Designing a minibinder against a GAF domain-containing protein

The target is a GAF domain-containing protein from Chloroflexota.

Target sequence: MESPLDSGNPPVMLLAAFTEAFPDHVMQFLTRAPGREMWVAASYSSDEAVTLVAPEVEGRATFNLQSAKIKQTITRRPLPRWARYPVGVTMLLVQDGLDLIGLNMLVMGNEPPGPRFDYGSGMAVAALWHDLYQLDYTIDTLIDIVDRTRREYVENNE

Starting binder: MKTFKEIKEEFIEELKEFLKDLGMEVDVEEIIKKYGGEISNPESMELLIKALKKQFKIKKKQLQ

This is the structural model for those sequences.
Amino acid sequence: MESPLDSGNPPVMLLAAFTEAFPDHVMQFLTRAPGREMWVAASYSSDEAVTLVAPEVEGRATFNLQSAKIKQTITRRPLPRWARYPVGVTMLLVQDGLDLIGLNMLVMGNEPPGPRFDYGSGMAVAALWHDLYQLDYTIDTLIDIVDRTRREYVENNE
Amino acid sequence: MKTFKEIKEEFIEELKEFLKDLGMEVDVEEIIKKYGGEISNPESMELLIKALKKQFKIKKKQLQ
């Protein structure tokens, strides 16, 4: 039985955007947030940091473990709101035993800008981390992770 | 003046020749379908083909 688009077709512009954002890197991973119109593309980086690009909101942010703990970029600037879900999801997964590695990530999709886009980006990035480590997941397990991220990272002012 | 179908065929042939010169065996129609979706204008097609060529060139360089 052919899967009827669980992966779906990514936006036409995704590959071009990835190539422009990371011109010396091959796009090695492409993951769709289950049940959403959000995708994340990624390549390994030589850094021990993660660079997130969201061209649809003209956003770029780089973080490591230390900066993410205090909700900052590696340049000691507050994380922009669009990045807090992807970064927070990464931090929760690290708390649960995931090894953080350097990645170049680009998020893109058809979710409306604002909270849906931000949440969907978190779903896509959570899925990417699971795919990278060959870990199983369902829509529900990813929703649980992102809901925890909202409570413990995004909406936690401490 | 060329139709979009003719323009699309020219870009696809361009990519096939590029991949042949790189020595890579790739199903070009499958790749276009995967990333191109329902492209209906020449500007989007050109952008996709340029991006694909850059990606394959980087990939070939990394395999050496």

Every structure and binding change here comes from a model's prediction for each variant, and none has been measured.

The first design makes the mutation I58->L in binder helix 3, where isoleucine rests against the target's loop residues D24, H25 and V26. The variant is predicted to bind far more tightly than the starting binder. Leucine keeps only the D24 contact, while binder Q62 picks up V26, so the differently branched side chain may let the helix settle better against the loop. This becomes the template, the best design so far, on which further mutations are made.

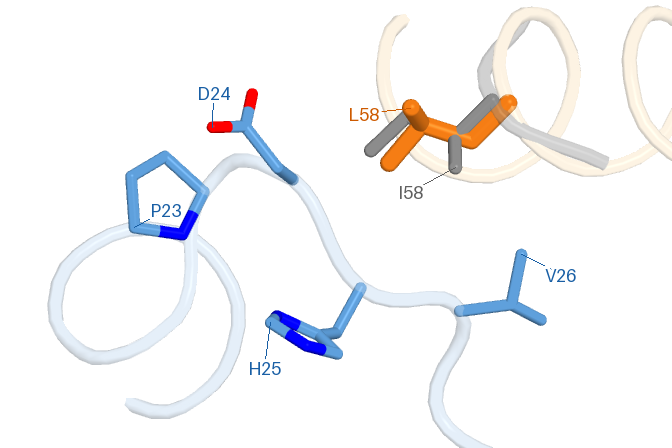
I58->L beside target P23, D24, H25 and V26, with the old side chain gray, the new one orange and target residues blue. Only one of the repeated predictions is pictured each time, with dashes for its possible hydrogen bonds; the discussion ignores those that don't recur across predictions.

Next is L48->I/Q55->V, also in helix 3. Both original residues touch target L15, and Q55 also meets V26 and hydrogen-bonds to T19 and the backbone of H25 and M27. Relative to the template, the pair greatly weakens the predicted association. The model cannot place the binder reliably. Valine's side chain cannot make glutamine's hydrogen bonds, a likely cause, though L48->I may contribute.

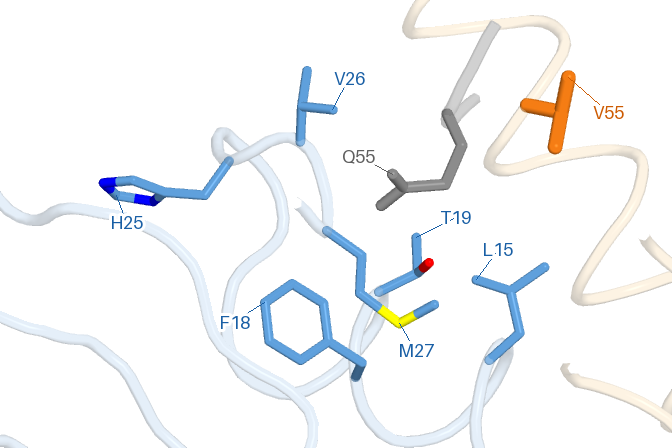
Q55->V overlaid on the template's pose, with target L15, F18, T19, H25, V26 and M27.

K33->R/A51->P replaces a helix 2 lysine that grazes target N9 and a helix 3 alanine nestled against target L15 and A16. The binder is now expected to bind much less readily. No dependable pose emerges, plausibly because proline breaks the backbone hydrogen bonding of helix 3.

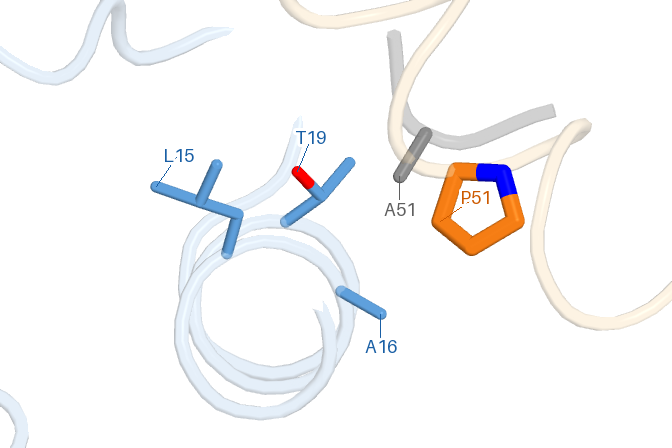
A51->P with target L15, A16 and T19.

In K33->I/S44->G, both original residues are peripheral: K33 brushes target N9, and S44, in helix 3, brushes target M13. Predicted binding is lower. I33 stays marginal and G44 has no lasting contact. Glycine's flexibility may loosen the helix, but the two effects cannot be separated.

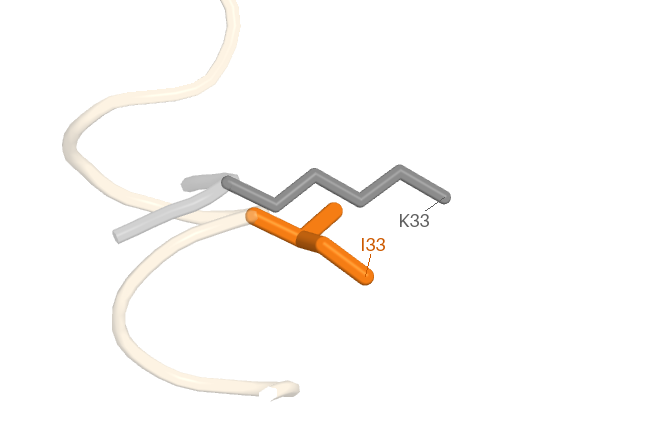
K33->I, with no target residue near enough to draw.

Y35->W enlarges a helix 2 ring that lies against target P10, M27 and L30. With tryptophan in place, the target is engaged less well in the model. The new ring keeps those partners and adds L14 and L15, so the contacts alone do not explain the drop.

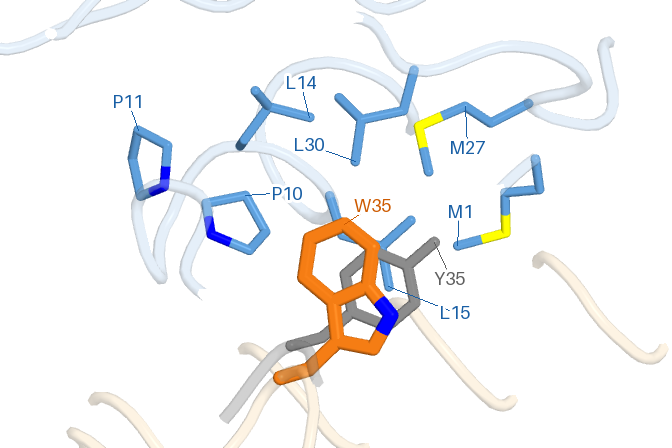
Y35->W among target M1, P10, P11, L14, L15, M27 and L30.

A51->V/Q62->K changes the alanine facing target L15 and A16 and the glutamine on target V26. When the pair is introduced into the template, predicted binding is weakened. K62 keeps V26, and V51 additionally reaches target T19, but binder Y35 and L47 change partners and Q55 loses its hydrogen bond to target H25. The bulkier valine may nudge helix 3 out of position.

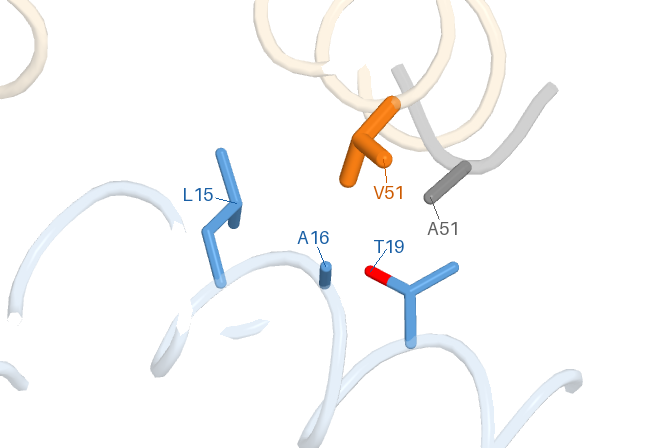
A51->V with target L15, A16 and T19.

K54->W replaces a helix 3 lysine lying along target T19 and P23. The variant is predicted to bind far less tightly than the template. Its placement becomes uncertain, suggesting that a broad, rigid ring cannot fit where the slender, flexible lysine does.

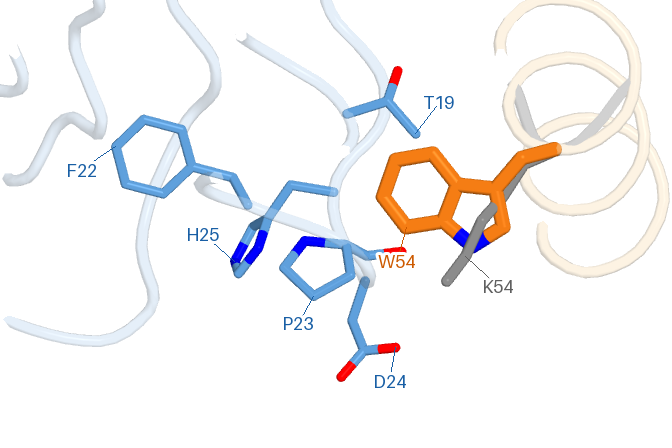
K54->W overlaid on the template's pose, with target T19, F22, P23, D24 and H25.

E38->I/Q62->Y alters a loop glutamate that skims target V12 and the glutamine on target V26. Relative to the template, the predicted association hardly changes. I38 meets target V12 and M13, and Y62 keeps V26. The binder shifts, bringing its F11 onto target V12 and its F18 onto L15 and M27, while its Y35 and I39 lose contacts. Gains and losses may cancel, and the template stays.

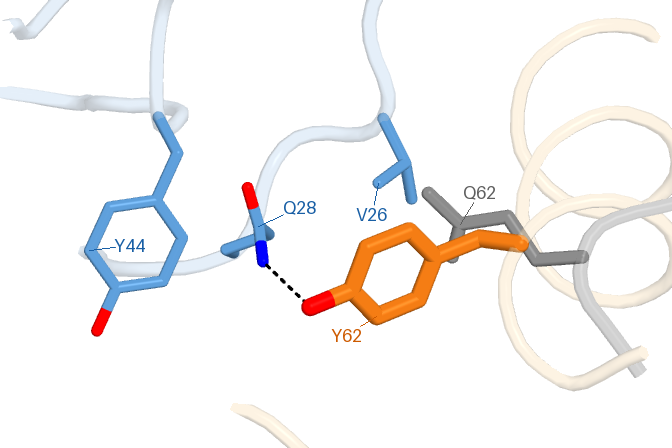
Q62->Y with target V26, Q28 and Y44.

K34->R/A51->I changes a helix 2 lysine lightly touching target N9, P10 and L30, along with the alanine on target L15 and A16. The binder is now expected to bind much less readily. Both positions keep their partners, but binder Q55 loses target L15 and its hydrogen bond to H25. That bond also disappears in the V51 design, pointing to crowding at position 51.

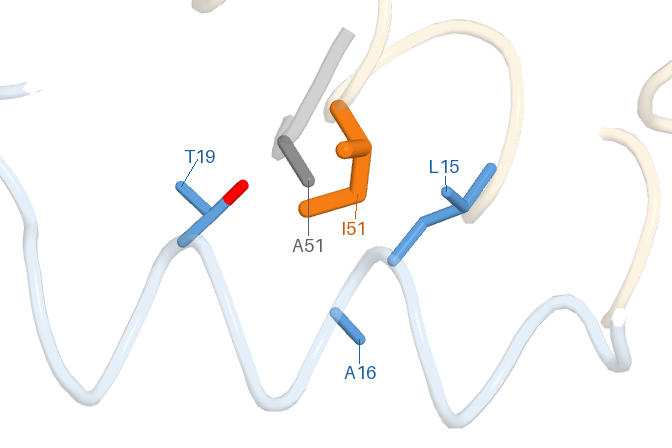
A51->I with target L15, A16 and T19.

K34->A/L52->F shortens that same lysine near target N9, P10 and L30 and enlarges a helix 3 leucine on target L15. Predicted binding is far lower. The model finds no trustworthy arrangement. Phenylalanine may overfill the space beside L15, although trimming the lysine could also matter.

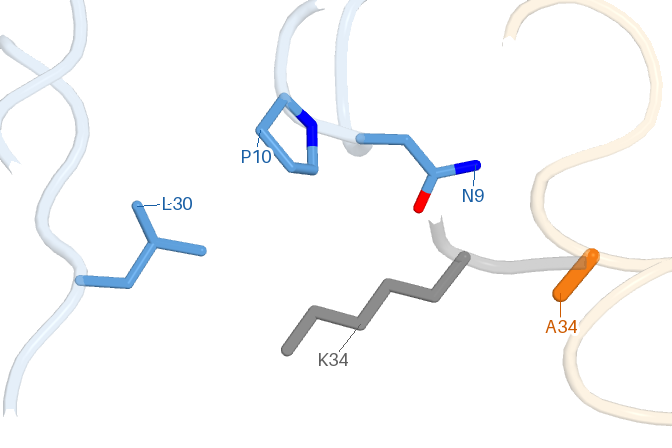
K34->A overlaid on the template's pose, with target N9, P10 and L30.

I39->A trims a binder loop residue that leans on target V12. With alanine in place, the target is engaged better in the model. A39 still touches V12, so the contacts offer no clear explanation, though a smaller side chain may ease the loop's fit. The mutation joins the template.

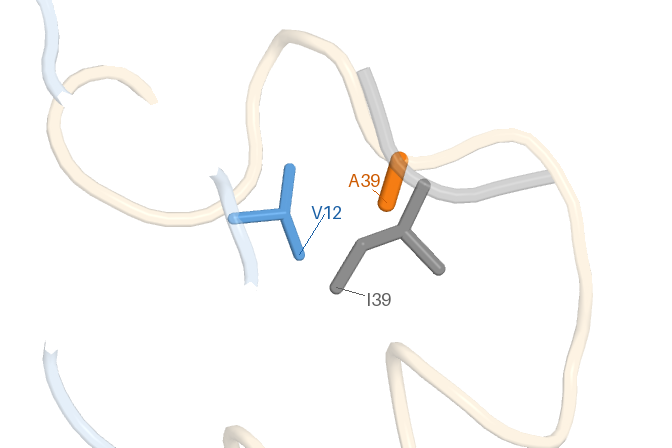
I39->A beside target V12.

S44->V/L47->T changes two helix 3 residues: S44 grazes target V12 and M13, and L47 rests on M13. When the pair is introduced, predicted binding is greatly weakened. Both new residues only skim the target. The binder shifts, its F18 and L22 gaining contacts as Y35 and A39 lose theirs. Losing leucine's reach may be responsible, and both replacements branch near the backbone, which helices tend to disfavor.

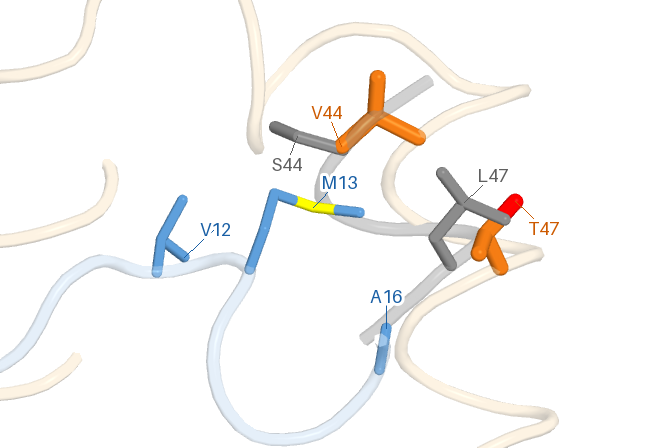
S44->V/L47->T with target V12, M13 and A16.

K34->V/A51->L revisits the lysine near target N9, P10 and L30 and the alanine on L15 and A16. The variant is predicted to bind far less tightly than the template. V34 remains peripheral. L51 adds target T19, but binder L48 moves from target L15 to V12, and binder A39 and L47 lose their hold on V12 and M13. Crowding at 51 again seems likely.

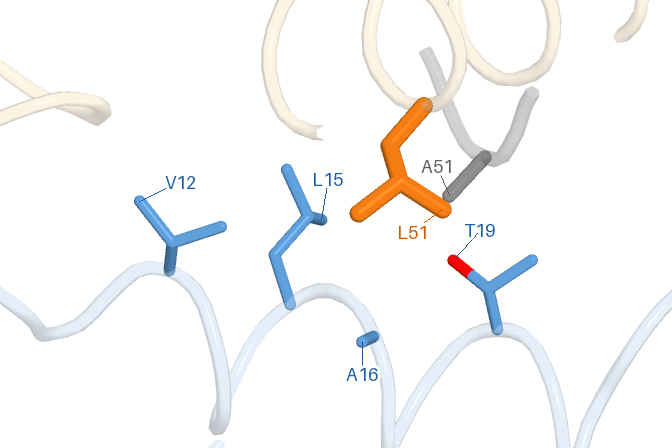
A51->L with target V12, L15, A16 and T19.

K34->F/G37->S replaces the same loosely touching lysine and a loop glycine with no lasting target contact. Relative to the template, the pair strengthens the predicted association. F34 sits firmly against target N9, P10 and L30, and S37 hydrogen-bonds to N9. A ring suits the nonpolar proline and leucine, and a hydroxyl suits asparagine's amide, so either or both could help. Both are carried forward.

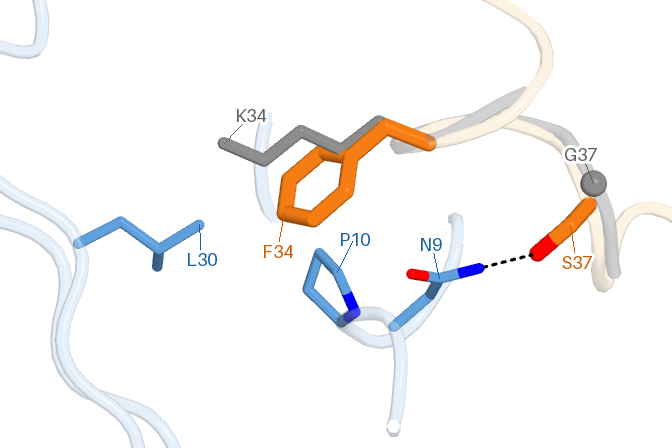
K34->F/G37->S with target N9, P10 and L30.

Y35->K puts a charged chain where tyrosine lies against target P10 and M27. The binder is now expected to bind much less readily. K35 finds no stable partner and the pose shifts. Despite new contacts elsewhere, binder F34 leaves target P10 and L30, and S37 loses its bond to N9. The tyrosine probably anchors helix 2 on this nonpolar patch.

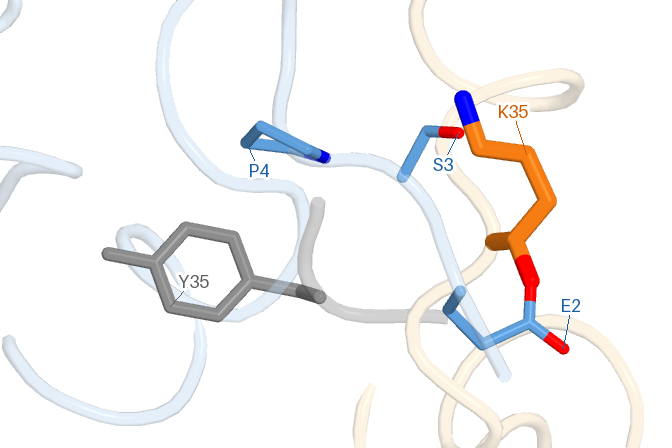
Y35->K with target E2, S3 and P4, the template overlaid on the new pose.

E29->D/S44->E changes a helix 2 glutamate with no persistent target contact and the serine that now rests on target V12. Predicted binding is higher. D29 stays off the interface and E44 keeps V12, so the contacts do not account for the gain. Glutamate may stabilize helix 3, but neither mutation is tested alone. Both enter the template.

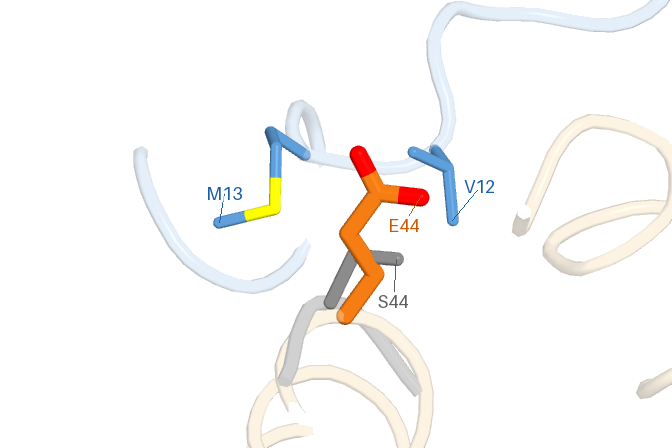
S44->E with target V12 and M13.

F34->L/S37->T replaces the ring on target N9, P10 and L30 and the serine bonded to N9. With these in place, the target is engaged less well in the model. L34 only brushes N9 and P10, T37 lacks the hydrogen bond, and binder Y35 loses target L15. Both swaps preserve the general chemistry, which suggests that shape matters here too.

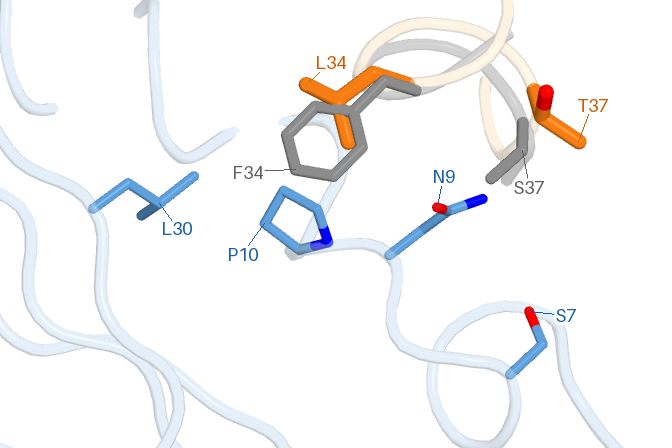
F34->L/S37->T with target S7, N9, P10 and L30.

E44->N/L48->K changes the helix 3 residues resting on target V12 and L15, respectively. When the pair is introduced, predicted binding is greatly weakened. The binder can no longer be placed with confidence. Putting lysine's charge against the nonpolar L15 is a likely cause, though E44->N may add to it.

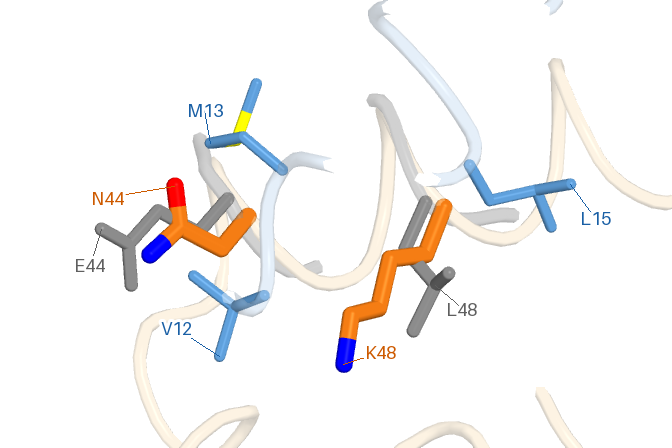
E44->N/L48->K with target V12, M13 and L15.

The best design overall carries E29->D/K34->F/G37->S/I39->A/S44->E/I58->L. It has a confidently modelled interface and is predicted to bind far better than the start.

Final binder: MKTFKEIKEEFIEELKEFLKDLGMEVDVDEIIKFYGSEASNPEEMELLIKALKKQFKLKKKQLQ

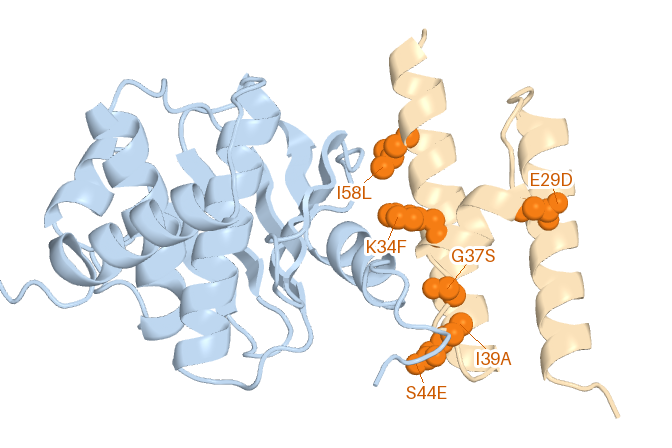
The final complex, with the target pale blue, the binder pale orange and the mutated side chains as orange spheres.

The predictions favor a binder whose helix 3 covers target M13, L15 and A16 with nonpolar side chains: leucines at 47, 48 and 52, and a small alanine at 51. Further along, they favor glutamine at 55 to hydrogen-bond with target T19 and the H25 and M27 backbone, a flexible lysine at 54 against T19 and P23, and leucine over isoleucine at 58 beside D24 and H25.

On helix 2, the preferred residues are the aromatic F34 and Y35, which together cover target P10, L15, M27 and L30. The binder's following loop does best with serine at 37 bonding to target N9 and alanine at 39. Glutamate at 44, against target V12, is favored in combination with D29.

The predictions argue against tryptophan at binder positions 35 or 54 and lysine at 35. Designs that replace A51 or Q55, put polar residues at 47 or 48, or enlarge L52 also fare worse, though each of those changes comes with a second mutation that may share the blame.